The target was a bacterial STAS domain-containing protein.

Target sequence: MSNFTINTEKSADIFIVRSNGYLDENGGAAVFSAVNKELPAGCNKVILNLKESPVINSQGIAQIIELSEIIVDEKGGELAFVGLSDLTYGVFKMVGLLQMGNPFESETEAIEAMRQ

Starting nanobody, numbered sequentially along the chain: EVQLVESGGGVVQPGRSLRLSCAASGFSVGDNEMHWVRQAPGKGLEWIGNIDSRGSTDYNPSLKSLVTISRDDSTNTLYLQMNSLRAEDTAIYYCARRVVIKRPKLKHNKVIVYWGKGTLVTVSS

Modelled complex:
């Protein structure tokens, strides 16, 4: 699948990445690159909105795990996932991603939870 | 040496049942959280379910009526029983050992998943 797209937005102190498409090796790398290149200095709150990415393979999972470890473990930041499909939710829970980032139904709920 | 070896895959007709096995060595399946996961060709990963050290099972709600996970501690073997197989159940099926590593100085634990090599199930008329 070559039609993967990304939209990013900074909302106050929260960086939002919205993906559309299959989270395979290419999709996962695109999400990783967007955060790595565009995360504002001093911003450590990230939302991954995966509502339009309901399917993920093993390579995509590996990319999201690596990104999540950078945000949470290395930078001491906060991570939220928005719009996980039933399929993606089960795999995220098994591989430990839901211990690193909290799932939400909407960006609004995620933003409210991330406010201090 | 730690190993997970799945077996029992093959070609089966729709509507039939199949039991997959996962032979473990180097650790006891009864002392560990054991999982089954599948990946259909060209598709994403799908979690099937698990059995914990107490023997309690949990399943993907969409598959719960079709699958049963069990184990035999005396043979150190994990099982996946699948019923009423459909073409969409064609996949590579993996058993997995989920290990939680406690990190007392950090607020969260690390999860490591050890995967078997997988066994292919093809549901075809």

All structures and binding changes described here were predicted computationally, not measured.

The first design, H108T/N109S/V113L, scored far below the starting nanobody. In the binder's CDR3 loop, His108 had hydrogen-bonded to target Asp73 and rested against Met100, Asn109 had grazed target Gln99, and Val113 had contacted target Met94 and Val95. The mutant could not be placed reliably on the target, and no single mutation could be blamed.

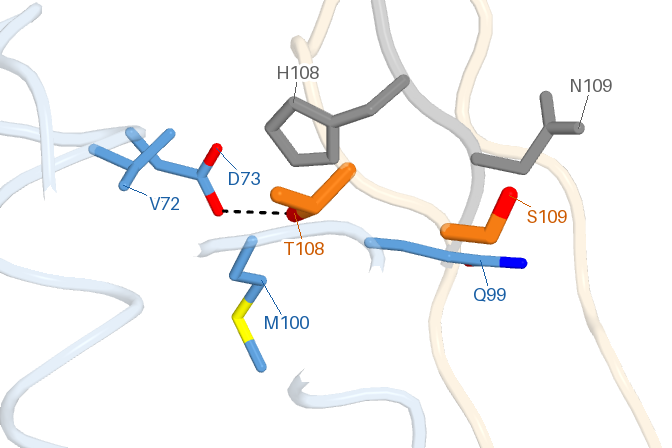
H108T/N109S near target Val72, Asp73, Gln99 and Met100, with old side chains in gray, new ones in orange and target residues in blue. Only one of the repeated predictions is pictured each time, with dashes for its possible hydrogen bonds; the text counts only contacts that most of the models share.

H35L/K110H made the starting nanobody much less likely to bind, by the model. His35 in CDR1 had lain against target Met94, while Lys110 in CDR3 had formed a salt bridge with target Glu69. Either contact may have mattered, but no dependable complex emerged to distinguish them.

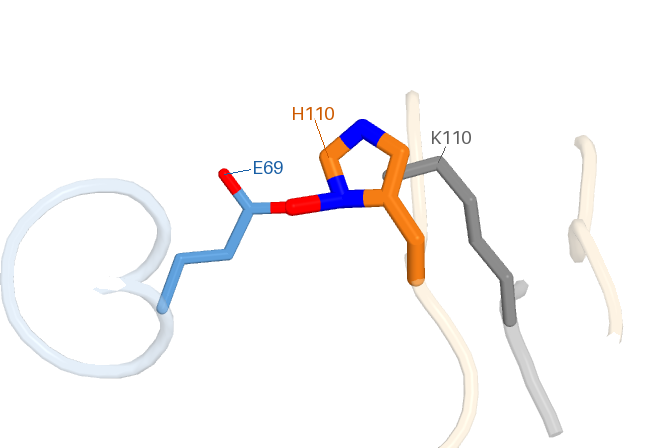
K110H beside target Glu69.

With H35Q/R98G/R103K, the modelled interaction became far weaker than at the start. Besides altering His35, this design removed the CDR3 side chain of Arg98, which had hydrogen-bonded to the backbone of target Met94, and replaced Arg103, a salt-bridge partner of target Asp73. Glycine may also have loosened the loop, although the binding geometry was uncertain.

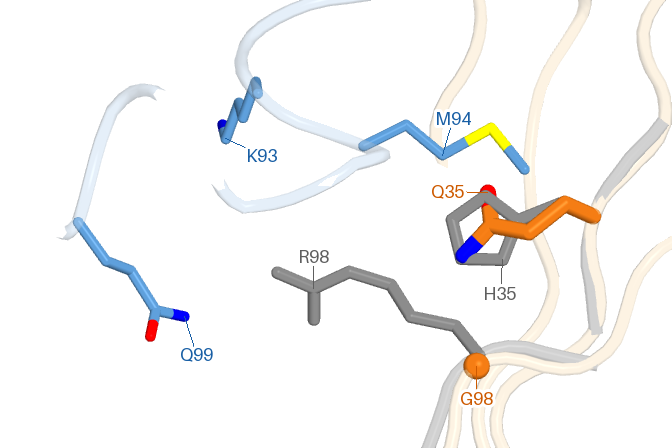
H35Q/R98G laid onto the earlier design's pose, near target Lys93, Met94 and Gln99.

H35Y/R103I/N109H scored far below the start. Binder Tyr35 still met target Met94, and His109 brushed target Gln99 as asparagine had. However, Ile103 could not maintain the salt bridge to target Asp73, and framework Trp47 lost contact with Met94. The missing charge pair was a plausible contributor.

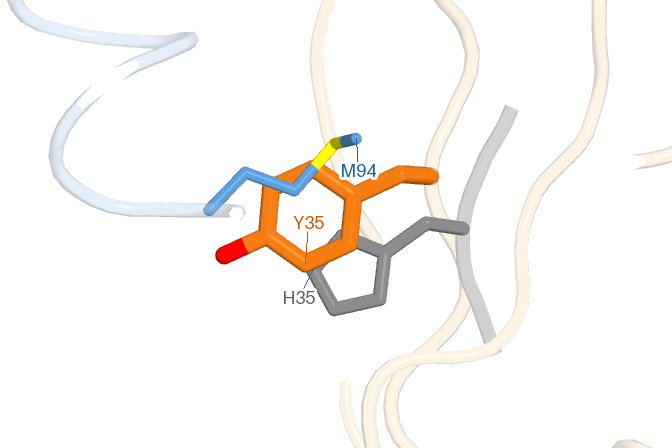
H35Y beside target Met94.

R98K/L106R/I112R strengthened the modelled interaction and became the best design so far. Two hydrophobic CDR3 residues without stable contacts gave way to arginines that reached the target's acidic helix: Arg106 hydrogen-bonded to the backbone of target Asp73, and Arg112 took over the salt bridge to target Glu69 from Lys110. Binder Lys98 preserved the hydrogen bond to the target Met94 backbone, while His108 traded its bond with target Asp73 for one with the Gln99 backbone. Added positive charge probably suited this surface, though the mutations were not separated.

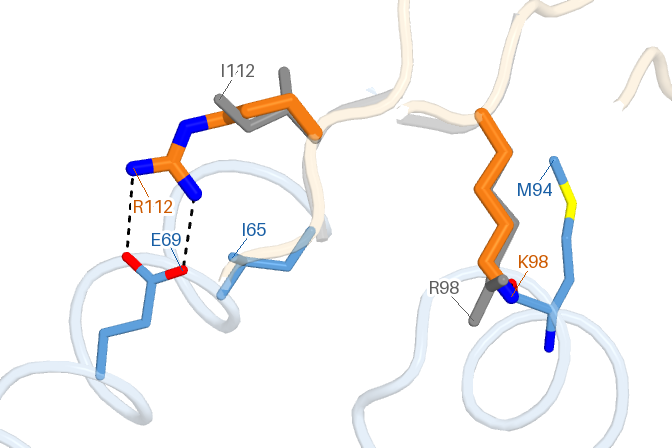
R98K/I112R near target Ile65, Glu69 and Met94, with the old binder laid onto the new pose.

Adding K98F/R106Q to that design left it much less likely to bind, by the model. Both replaced residues had donated hydrogen bonds to the target backbone, at Met94 and Asp73 respectively. A phenylalanine side chain cannot do so, and glutamine lacks arginine's charge, but there was no trustworthy pose to confirm either explanation.

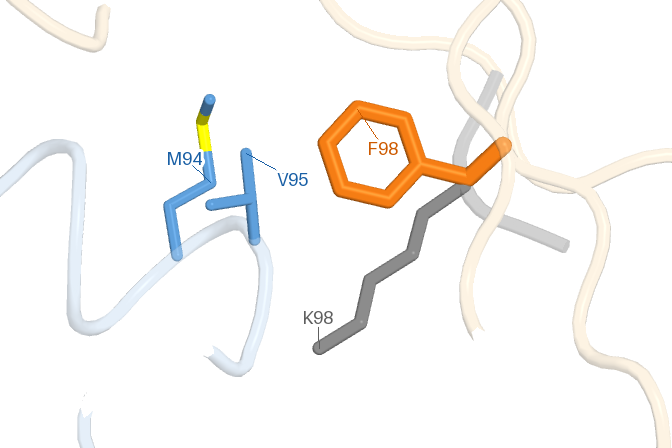
K98F beside target Met94 and Val95.

H108I/V113M scored above the best design so far and was carried forward. Binder Ile108 gave up histidine's hydrogen bond to the target Gln99 backbone and nestled among target Glu69, Val72, Asp73 and Met100, suggesting a good fit for a nonpolar side chain. Met113 stayed against target Val95. Nearby, Arg106 switched to a salt bridge with target Asp73, and binder Val111 left Val95 while gaining a hydrogen bond from its backbone to Glu69.

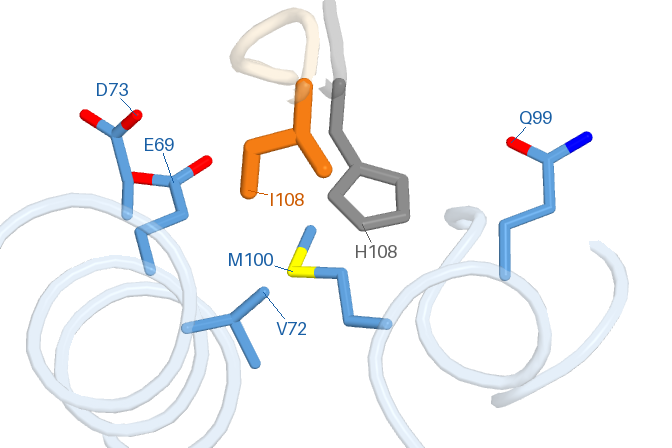
H108I among target Glu69, Val72, Asp73, Gln99 and Met100.

After I108L/R112G, the modelled interaction was far weaker than in the best design so far. Binder Leu108 touched the same residues as isoleucine, whereas Gly112 lost the salt bridge to target Glu69, and binder Lys110 and Val111 also lost contacts with that glutamate. This pointed to the removal of Arg112, without excluding an effect of leucine's different shape.

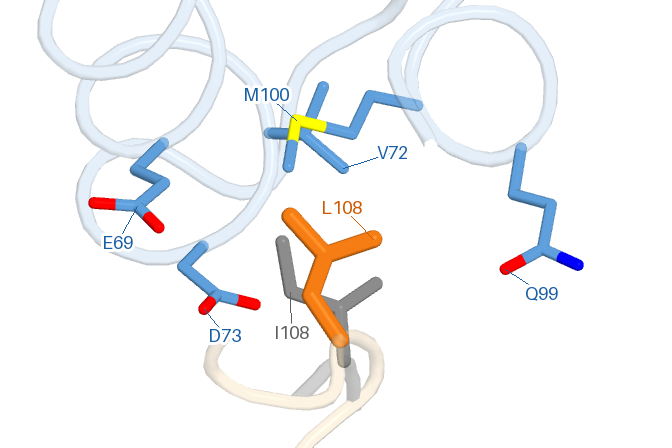
I108L among target Glu69, Val72, Asp73, Gln99 and Met100.

R103H/I108P/R112E scored far below the best design so far. The salt bridges from binder positions 103 and 112 to target Asp73 and Glu69 both disappeared, and Pro108 lay against target Gln99 and Met100, away from the acidic helix. Glu112 may also have been repelled by the glutamate that arginine had paired with.

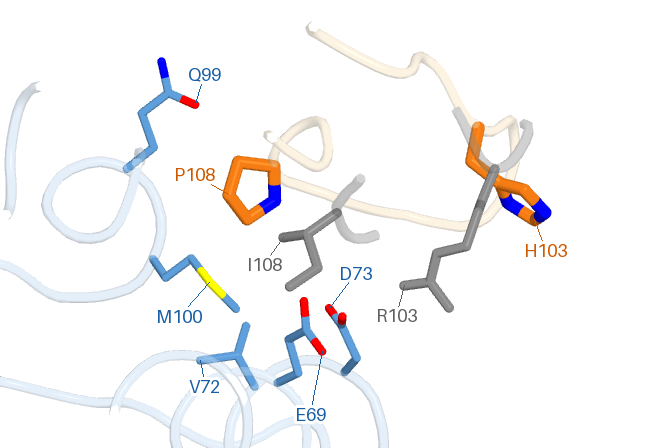
R103H/I108P near target Glu69, Asp73, Gln99 and Met100.

K98L/R106Y/V111E was much less likely to bind than the best design so far, by the model. It removed the Lys98 amine that had bonded to the target Met94 backbone and the Arg106 charge that had paired with target Asp73. It also put an acid at a position whose backbone had engaged target Glu69. Poorer charge matching was a reasonable inference, although no clear binding mode was found.

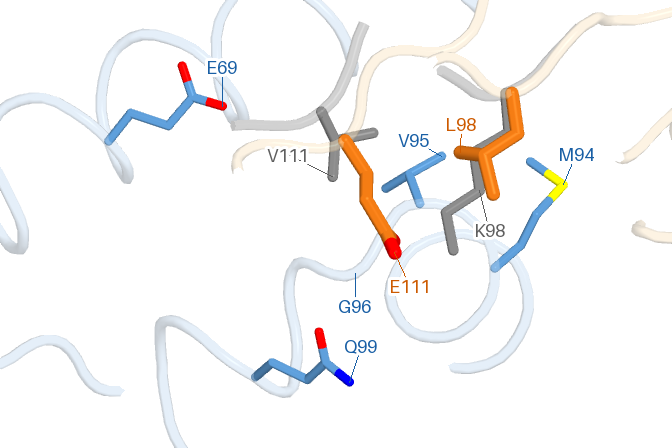
K98L/V111E laid onto the earlier design's pose, near target Glu69, Met94, Val95 and Gln99.

H35I/I108Q/V111Q greatly weakened the modelled interaction. The mutations affected binder His35 beside target Met94, Val111 beside target Glu69, and Ile108 against target Val72 and Met100. Polar glutamine may have suited that last site poorly, but the complex was too uncertain to reveal the new contacts.

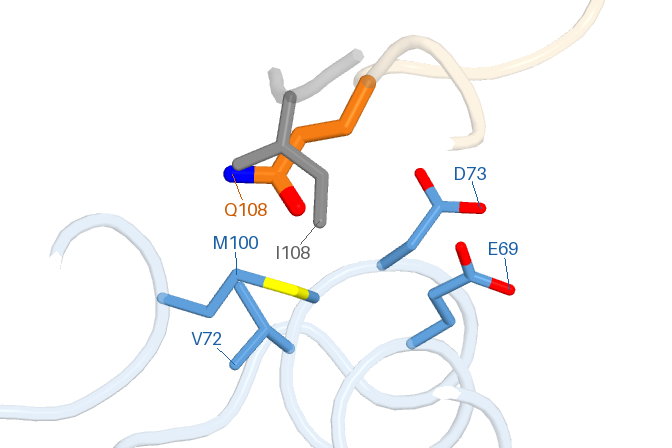
I108Q among target Glu69, Val72, Asp73 and Met100.

With N109D/K110H, the nanobody was more likely to bind, by the model, and both mutations were kept. Binder His110 retained lysine's contact with target Glu69 and added a hydrogen bond to Asp73, while Asp109 only skimmed target Met100. The new bond offered the simplest explanation, though neither mutation was tested alone. K110H had fared very differently earlier, when it came with H35L and Arg112 was not yet present to pair with Glu69.

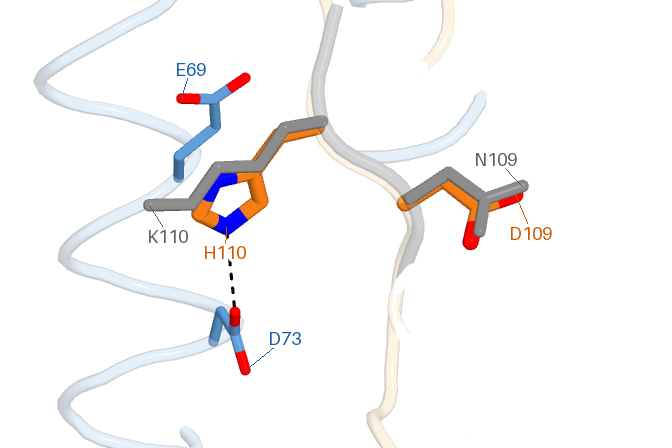
N109D/K110H near target Glu69 and Asp73.

R106T/I108G scored far below this updated design. Binder Thr106 touched target Asp73 without arginine's salt bridge or backbone hydrogen bond, and Gly108 kept only a marginal contact with Asp73 where isoleucine had filled the site. Binder Arg103 lost its salt bridge too, so both packing and charge pairing probably contributed.

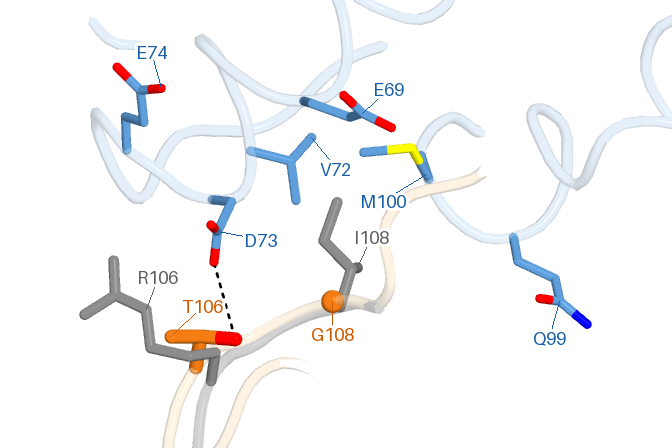
R106T/I108G near target Glu69, Val72, Asp73 and Met100.

For H35M/V111K, the modelled interaction was much weaker than in the best design so far. Binder His35 had contacted target Met94, and the Val111 backbone had bonded to target Glu69. With no reliable placement of the mutant, the contacts did not explain the result, but extra positive charge was evidently no guarantee of improvement.

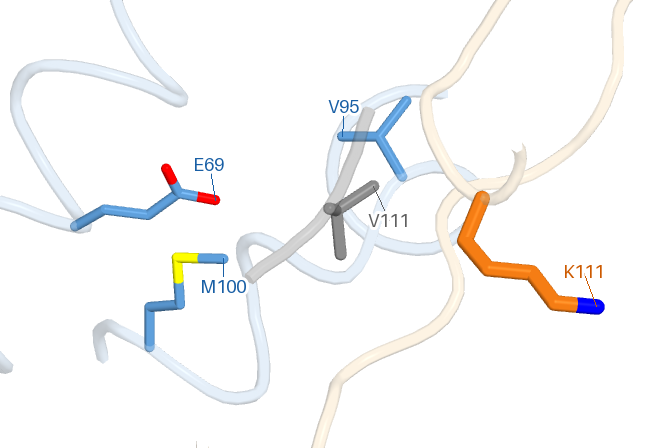
V111K laid onto the earlier design's pose, near target Glu69, Val95 and Met100.

I108H/H110K, which restored two starting residues, scored below the best design so far. Binder His108 made only glancing contacts with target Val72, Asp73 and Gln99, and Lys110 stayed against target Glu69 without bonding to Asp73. Binder Arg106 also lost its salt bridge, and Lys107 its contact with target Val72, consistent with a looser fit of the loop.

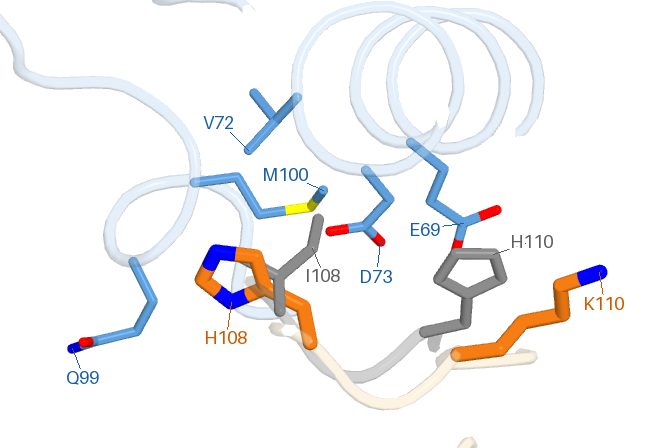
I108H/H110K near target Glu69, Val72, Asp73 and Gln99.

K98R/D109R made the best design so far much less likely to bind, by the model. Binder Arg98 kept the hydrogen bond to the target Met94 backbone but lacked lysine's contact with Val95, and Arg109 found no lasting partner. Binder Lys107 and Ile108 lost contact with target Val72 and Glu69 respectively, although His110 gained a hydrogen bond to Glu69. These mixed changes did not readily account for so large a drop.

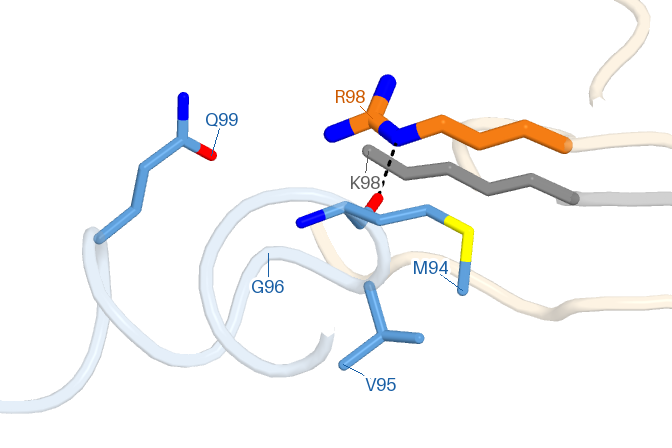
K98R near target Met94, Val95, Gly96 and Gln99.

The best design overall carried R98K/L106R/H108I/N109D/K110H/I112R/V113M. It scored far above the starting nanobody, and its interface was predicted with confidence.

Final sequence: EVQLVESGGGVVQPGRSLRLSCAASGFSVGDNEMHWVRQAPGKGLEWIGNIDSRGSTDYNPSLKSLVTISRDDSTNTLYLQMNSLRAEDTAIYYCARKVVIKRPKRKIDHVRMYWGKGTLVTVSS

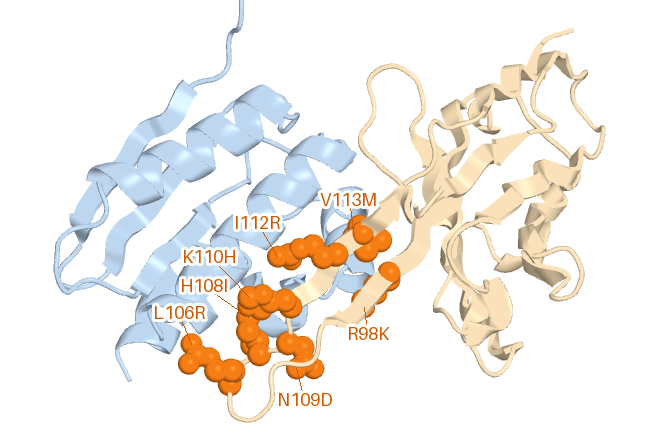
The whole final complex, with the target in pale blue, the binder in pale orange and side chains that differ from the start as orange spheres.

The predictions favored a CDR3 that surrounded target Glu69 and Asp73 with complementary groups: arginines at binder positions 103, 106 and 112 for salt bridges, histidine at 110 for a hydrogen bond, and the backbone of Val111 for another. At binder position 108 they favored a branched, nonpolar isoleucine against target Val72 and Met100. Around target Met94 and Val95, the preferred binder combined a hydrogen-bond donor, Lys98, with packing from His35, Met113 and framework Val37, Trp47 and Trp115. The unmutated framework also paired the backbone of Leu45 with that of target Ile56.

The predictions disfavored designs that removed or reversed the charges at binder positions 103, 106 and 112, put glycine, proline or a polar residue at 108, or stripped position 98 of its donor. Every design that replaced His35 or Val111 also scored far lower, as did the one adding arginine at 109, suggesting that positive charge helped where it could reach an acidic partner. Because mutations always came in groups, these preferences remained inferences from combinations.